The target is a RinA family phage transcriptional activator from Succiniclasticum, or possibly one domain of it.

Target sequence: MGAVELLKQAYYIDVRIDNKLEQMEALNALATKATTTFGNEPVSGTRDVHKREETICKIVDLQNEINADIDSLVDLKRELRKTIESIPNVDYRTVLELRYLNFRKWEEIAVTMGYRLRNVHYIHDKAIEYLDGEKE

Starting design, an 85-residue minibinder: DVWDLFYLFARYSYPSFKKRSLPGSDYFKLILKARKAISKKEEEGIEIDFEELKKILNEVAKEIFESEEMLEALEESLEKVAKAQ

The two are predicted to dock like this:
Amino acid sequence: MGAVELLKQAYYIDVRIDNKLEQMEALNALATKATTTFGNEPVSGTRDVHKREETICKIVDLQNEINADIDSLVDLKRELRKTIESIPNVDYRTVLELRYLNFRKWEEIAVTMGYRLRNVHYIHDKAIEYLDGEKE
Amino acid sequence: DVWDLFYLFARYSYPSFKKRSLPGSDYFKLILKARKAISKKEEEGIEIDFEELKKILNEVAKEIFESEEMLEALEESLEKVAKAQ
């Protein structure tokens, strides 16, 4: 696995947490609407009971998954920070931190560092080259 | 970064809620609403330090949590984040 792929994993986990939180909120809303009817809302009965049980199970599954993802993100960010802090070049560290730990867009990074966007991409490419060159 | 503090809070608070047998649904409702509040302030250009994060979490918690034990678990977890800094 190359350095870019490893660095991107933190962002992927963050997006996954966000998506699962939104999915859980939608399921919570579904579970609470069983007693309120606007249009074709759930009705009582055996089918209604099974639907609610399935929804509650999905919610519990999501809770466990979100917690595991949060733990993974905290651990991964800690390891990525150690890796980035080992880089002697200040500009390399700054671009990688802003991009892969703080999830800033390239244009925001350019403004923050006072560089043109093309120079930020150049620094990023050199930072990745450095990390790939360090692999054992 | 406020997100590092927020996720560290989540790492401490979820086990505390589970150990105390507190409702997971209320906990994750807190997490979701707090994320949205943080994101909204960031979109407005507002910088969020740890004191502002504590304020956001407490305000959301007062809307959601039904017991003093839930609020105690929240405060305990915030104290752990403060010590980790």

The site is mostly helical. The target's Ile17, Leu21, Met24, Ile66, Ile70, Leu73 and Val74 supply hydrophobic surface, accompanied by acidic residues such as Asp14, Asp18, Glu22, Asp71 and Asp75 and basic ones such as Lys77, Arg81 and the loop residue Arg104. The binder meets it with its first and second helices.

All structures and binding outcomes here are computed predictions, not assay measurements. Each candidate is built from and compared with the reference, the best design so far.

The first candidate carries Ser39Arg in the binder's second helix, and its predicted effect on affinity is about neutral. Serine has no lasting contact with the target, while arginine forms a salt bridge to the target's Asp18. The binder's Arg35 already pairs with that aspartate, so another cation may add little. The starting design remains the reference.

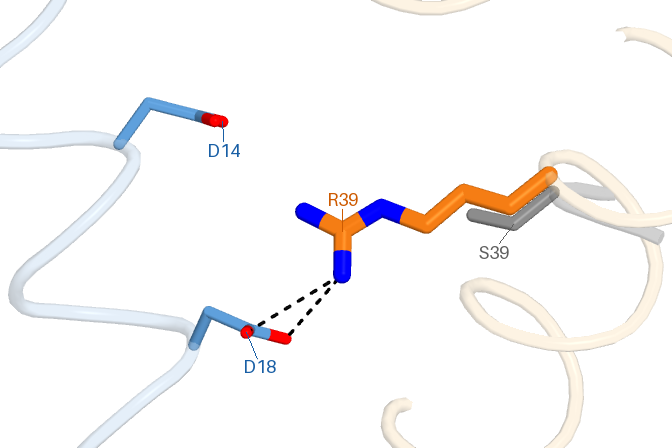
Ser39Arg beside the target's Asp14 and Asp18, with the old side chain in gray, the new one in orange and target residues in blue. These views use one predicted model apiece and draw its polar contacts as dashes; some don't hold up in repeat predictions, and the text doesn't count them.

With Gly24Leu, also in the second helix, the binder is predicted to bind more tightly. Glycine and leucine each only graze the target's Gln63, so the contacts do not explain the gain. Leucine favors helical structure far more than glycine does and may steady this segment. The candidate becomes the reference.

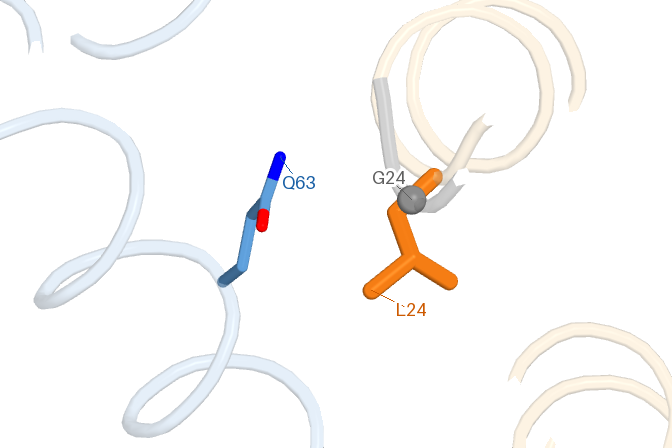
Gly24Leu and the target's Gln63.

Trp3Ile in the first helix, with Ser25Asn and Arg35Lys in the second, is computed to be favorable for binding. Position 3 stays in marginal contact with the target's Lys77, and Lys35 keeps arginine's salt bridges to the target's Asp14 and Asp18. Where Ser25 only brushes the target's Gln63, the longer Asn25 hydrogen-bonds to it and to the target's Asn28, against which it also packs. The binder's Leu32 gains contact with the target's Glu22. The new hydrogen bonds between amides are a plausible source of the gain, but no substitution is tested alone. All three are carried forward.

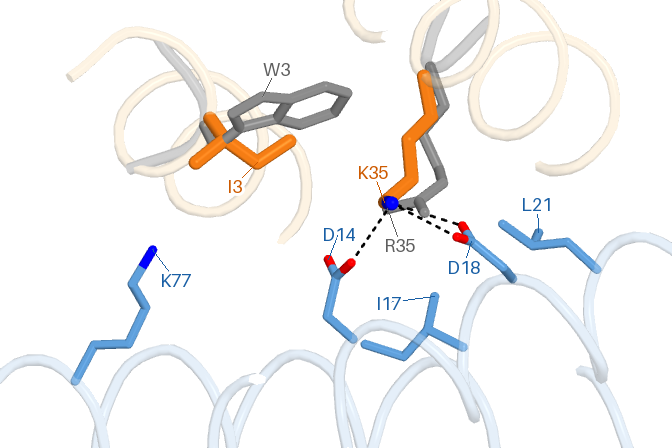
Arg35Lys and Trp3Ile with the target's Asp14, Ile17, Asp18, Leu21 and Lys77.

Consider Asp1Ser, in the loop at the binder's N-terminus. Relative to the reference, predicted affinity is essentially neither raised nor lowered. Serine turns a glancing contact with the target's Asn102 into a hydrogen bond, and the binder's Tyr7 adds packing against the target's Asp14. A bond at a presumably mobile chain end may be worth little, and Asp1 stays.

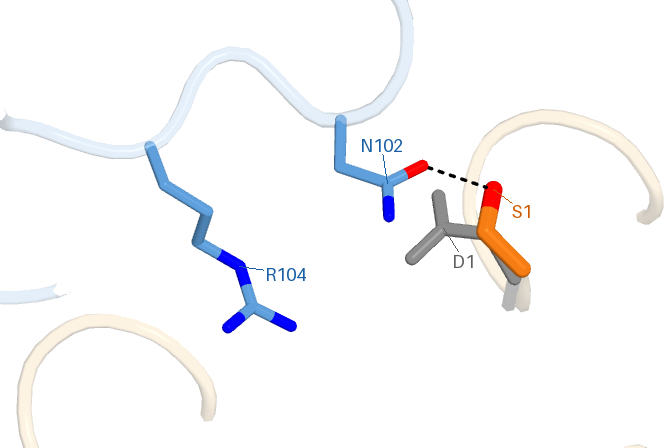
Asp1Ser near the target's Asn102 and Arg104.

Swapped into the reference together, Asp1Ser, Lys29Arg and Leu32Phe leave modelled binding about the same. Ser1 again bonds to the target's Asn102. In the second helix, Arg29 is as peripheral as the lysine it replaces, and Phe32 covers the same target residues as leucine: Leu21, Glu22 and Glu25. Elsewhere, the binder's Leu24, Phe28 and Lys36 lose the contacts they now make in the reference with the target's Gln63, Leu21 and Glu22, respectively. Small gains and losses may cancel, and the set is not kept.

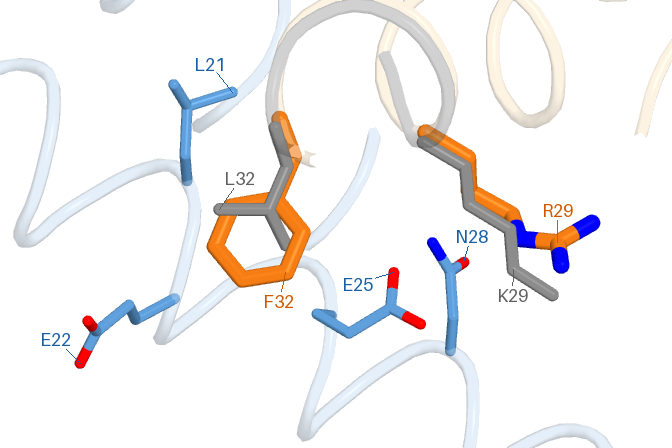
Leu32Phe and Lys29Arg with the target's Leu21, Glu22, Glu25 and Asn28.

The prediction for Phe28Leu, in the second helix, is reduced affinity. Leucine touches the same target residues as phenylalanine, namely Leu21, Met24, Gln63 and Ile66, and the binder's Tyr14 even gains a hydrogen bond to the backbone of that glutamine. The contacts alone therefore do not account for the loss. The broader aromatic ring probably fills this largely hydrophobic patch more completely. Phe28 is retained.

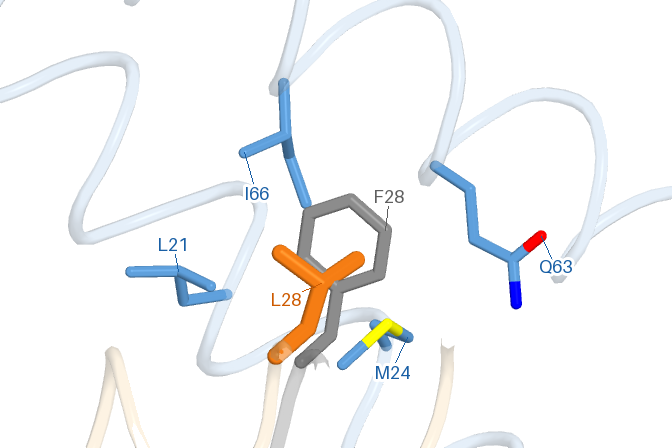
Phe28Leu among the target's Leu21, Met24, Gln63 and Ile66.

With Asp1Asn, Lys29Ala and Leu32His, the binder is expected to bind about as tightly as the reference. Asn1 rests against the target's Asn102 and hydrogen-bonds to it, while Ala29 gives up a faint contact with the target's Glu25. His32 keeps leucine's packing partners and adds a hydrogen bond to the target's Glu22. The binder's Asp4 gains packing against the target's Lys77, and its Phe28 loses the target's Leu21. Position 32 seems to accept a polar ring that covers the same surface. The reference is unchanged.

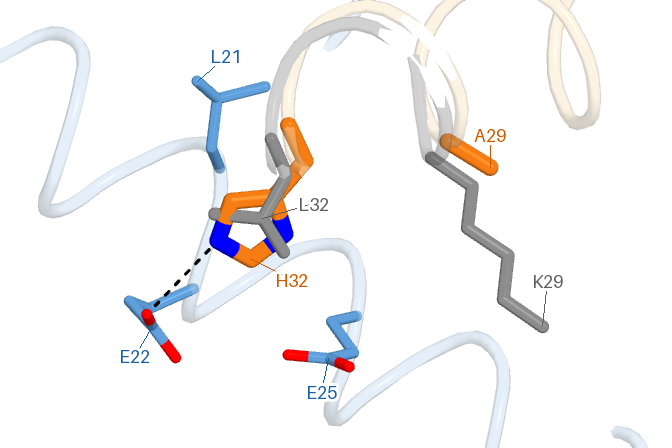
Leu32His and Lys29Ala with the target's Leu21, Glu22 and Glu25.

Ile31Thr, Lys36Glu and Glu42Lys, all in the second helix, are together strongly unfavorable for predicted binding. Thr31 still meets the target's Leu21, though with a smaller, more polar side chain. The other substitutions replace salt bridges with like-charge pairs, putting Glu36 near the target's Glu22 and Lys42 near the target's Arg104. The binder's Leu32 also loses contact with that glutamate. Repulsion is a likely cause, although it cannot be separated from the change at position 31. None is adopted.

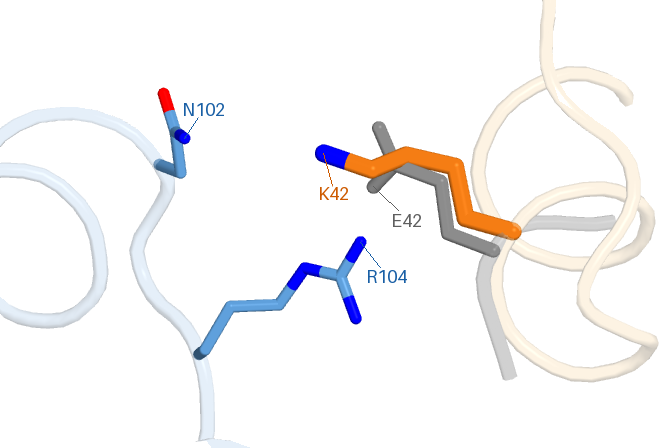
Glu42Lys beside the target's Asn102 and Arg104.

Consider Ala10Val and Arg11Asp in the first helix, combined with Phe28Ile. Predicted affinity falls far below that of the reference, and no reliable bound arrangement emerges, so only the old contacts can be read. In the reference, Ala10 lies against the target's Ile70. Arg11 forms salt bridges to the target's Asp71 and Asp75, bonds to the backbone of the former and packs against the target's Val74. Aspartate would probably be repelled by those acids despite the target's nearby Arg78, and the branched side chains at 10 and 28 may fit poorly. The reference stands.

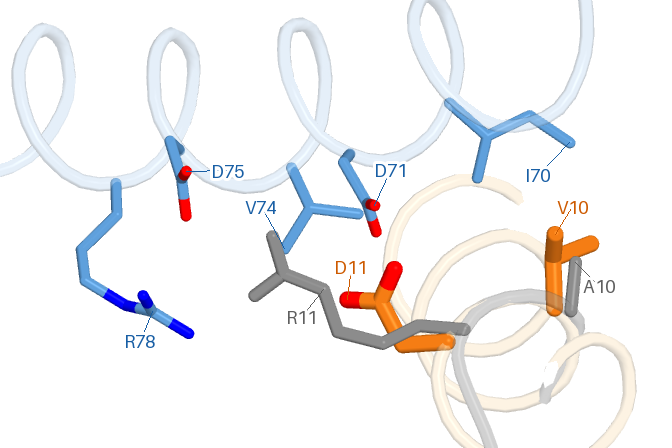
Arg11Asp and Ala10Val, overlaid on the reference pose, with the target's Ile70, Asp71, Val74, Asp75 and Arg78.

Introduced into the reference, Asp4Ala, Arg11Pro and Lys36Leu severely impair predicted binding, and the binder cannot be placed with confidence. Each removes a side chain that forms salt bridges to the target: Asp4 to Lys77 and Arg81, Arg11 to Asp71 and Asp75, and Lys36 to Glu22. Proline, lacking a backbone amide hydrogen, may also disrupt the first helix. The candidate is set aside.

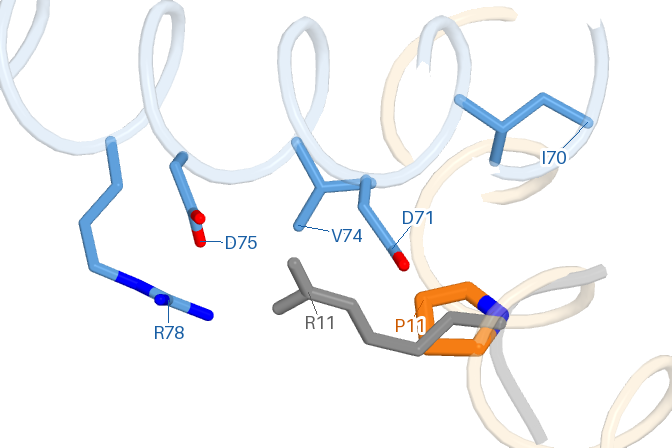
Arg11Pro, overlaid on the reference pose, with the target's Asp71, Val74, Asp75 and Arg78.

For Asp4Ser alone, the prediction is a large loss of affinity. The first-helix aspartate bridges the target's Lys77 and Arg81, whereas the short, neutral serine scarcely reaches the lysine. Farther away, the binder's Arg11 loses its backbone hydrogen bond to the target's Asp71, and its Asn25 loses the bonds to the target's Asn28 and Gln63. This suggests that the charge at position 4 helps seat the whole binder. Asp4 is retained.

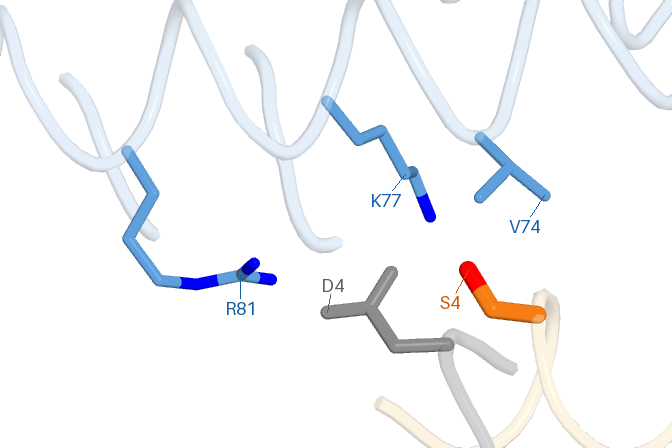
Asp4Ser with the target's Val74, Lys77 and Arg81.

With Asp4Val, Asn25Ile and Ile31Pro, the binder is predicted to bind far less tightly, and its position on the target is uncertain. Valine cannot reproduce the salt bridges of Asp4, nor isoleucine the side-chain hydrogen bonds of Asn25. Proline may distort the second helix where Ile31 meets the target's Leu21. Given the Asp4Ser result, losing the aspartate could be enough by itself. The reference is kept.

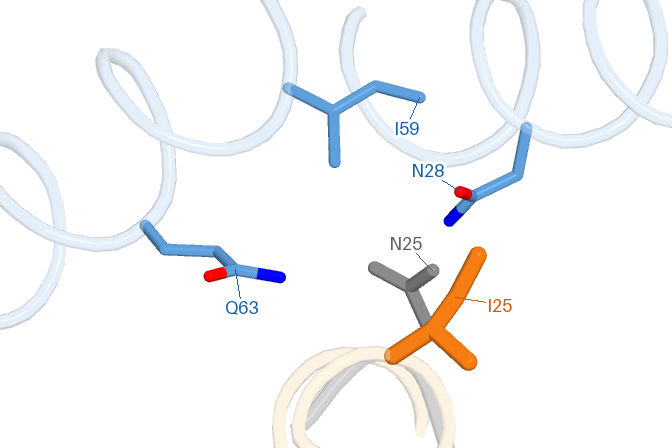
Asn25Ile, overlaid on the reference pose, with the target's Asn28, Ile59 and Gln63.

Tyr14Leu, Lys29Ser and Leu32Thr are jointly unfavorable for computed binding. Leu14, in the first helix, preserves tyrosine's packing against the target's Asn67, and Ser29 sheds only a marginal contact. Thr32 still reaches the target's Leu21 but no longer its Glu22 or Glu25, and the binder's Lys36 switches from the first of these glutamates to the second. The binder's Asn25 also loses its bond to the target's Asn28, and Phe28 its contact with the target's Leu21. Reduced coverage at position 32 is a reasonable but unisolated explanation. The set is dropped.

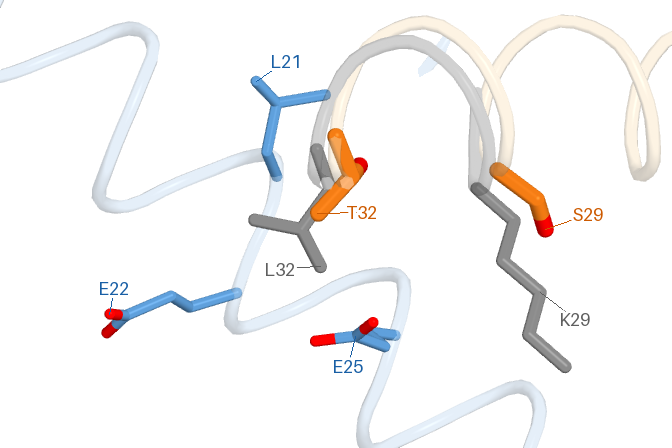
Leu32Thr and Lys29Ser with the target's Leu21, Glu22 and Glu25.

Consider Tyr7Gln, Tyr14Phe and Lys36Ile. Relative to the reference, predicted affinity is greatly lowered, with no dependable model of the complex. In the reference, Tyr7 in the first helix hydrogen-bonds to the target's Asp14 and packs against the target's Ile17, Ile70 and Leu73. Glutamine is unlikely to replace that ring, and Ile36 cannot form lysine's salt bridge to the target's Glu22. Phe14 lacks only a hydroxyl, but the individual contributions are unresolved. None is carried forward.

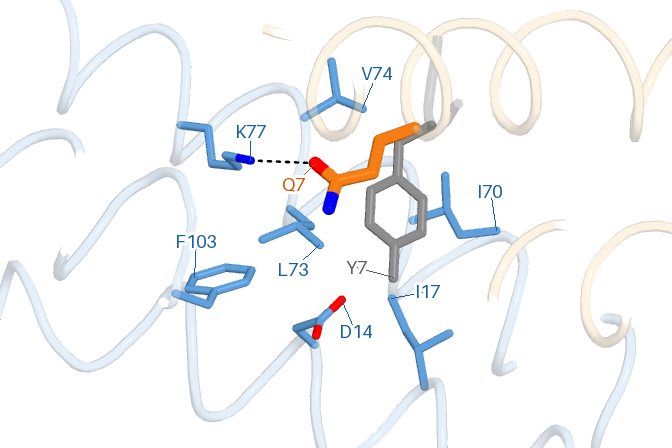
Tyr7Gln with target residues including Asp14, Ile17, Ile70 and Leu73.

Swapped into the current reference, Ser39Arg does not appreciably alter predicted binding. Arginine again creates a salt bridge where serine has no stable partner, this time to the target's Asp14. The binder's Lys35 already engages that acid, so the pairing may again be redundant. Ser39 stays.

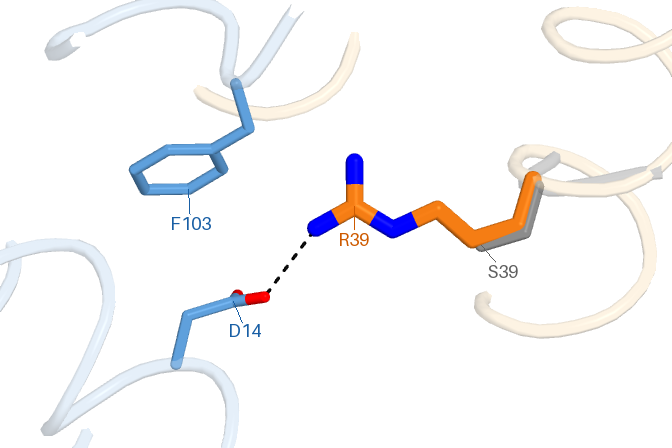
Ser39Arg near the target's Asp14 and Phe103.

Asp1Asn on its own is predicted to be roughly affinity-neutral. Asparagine packs against and hydrogen-bonds to the target's Asn102, which aspartate only skims, while the binder's Leu32 loses contact with the target's Glu22. As with serine, a bond from the chain end seems to add little, and the substitution is not kept.

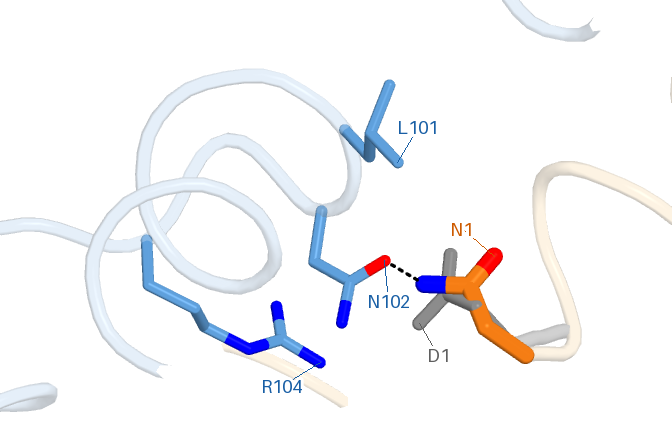
Asp1Asn with the target's Leu101, Asn102 and Arg104.

The best design overall is the third candidate, which carries Trp3Ile, Gly24Leu, Ser25Asn and Arg35Lys. It is predicted to bind better than the starting design, and its interface is modelled with confidence.

Final sequence: DVIDLFYLFARYSYPSFKKRSLPLNDYFKLILKAKKAISKKEEEGIEIDFEELKKILNEVAKEIFESEEMLEALEESLEKVAKAQ

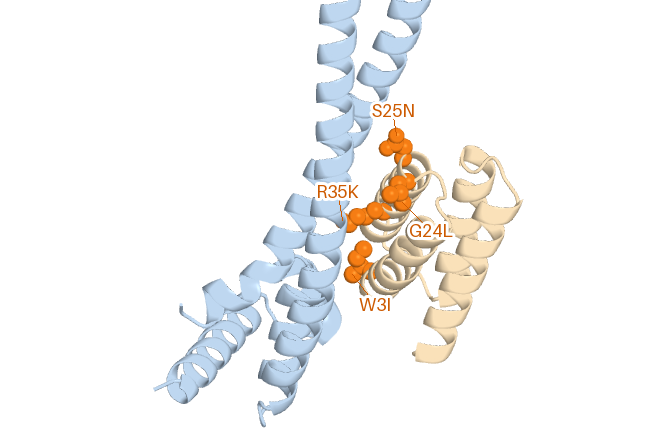
The final complex, with the target in pale blue, the binder in pale orange and the side chains that differ from the start as orange spheres.

On the binder's first helix, the predictions favor aspartate at position 4, facing the target's Lys77 and Arg81, and this is the strongest preference shown by a single substitution. Combined substitutions also support keeping tyrosine at 7 over the hydrophobic surface, a small residue at 10 and arginine at 11 opposite the target's Asp71 and Asp75.

On the second helix, they favor leucine over glycine at 24 and phenylalanine over leucine at 28. Less directly, they support a hydrogen-bonding amide at 25, a hydrophobic residue at 31, a side chain of leucine's size or larger at 32, cations at 35 and 36, and an acid at 42. Extra polar contacts from positions 1 and 39 bring no clear predicted benefit. The changes to avoid are those found in the designs predicted to bind worst: removing or reversing paired charges, shrinking the side chains that cover the target's hydrophobic surface, and placing proline within either helix.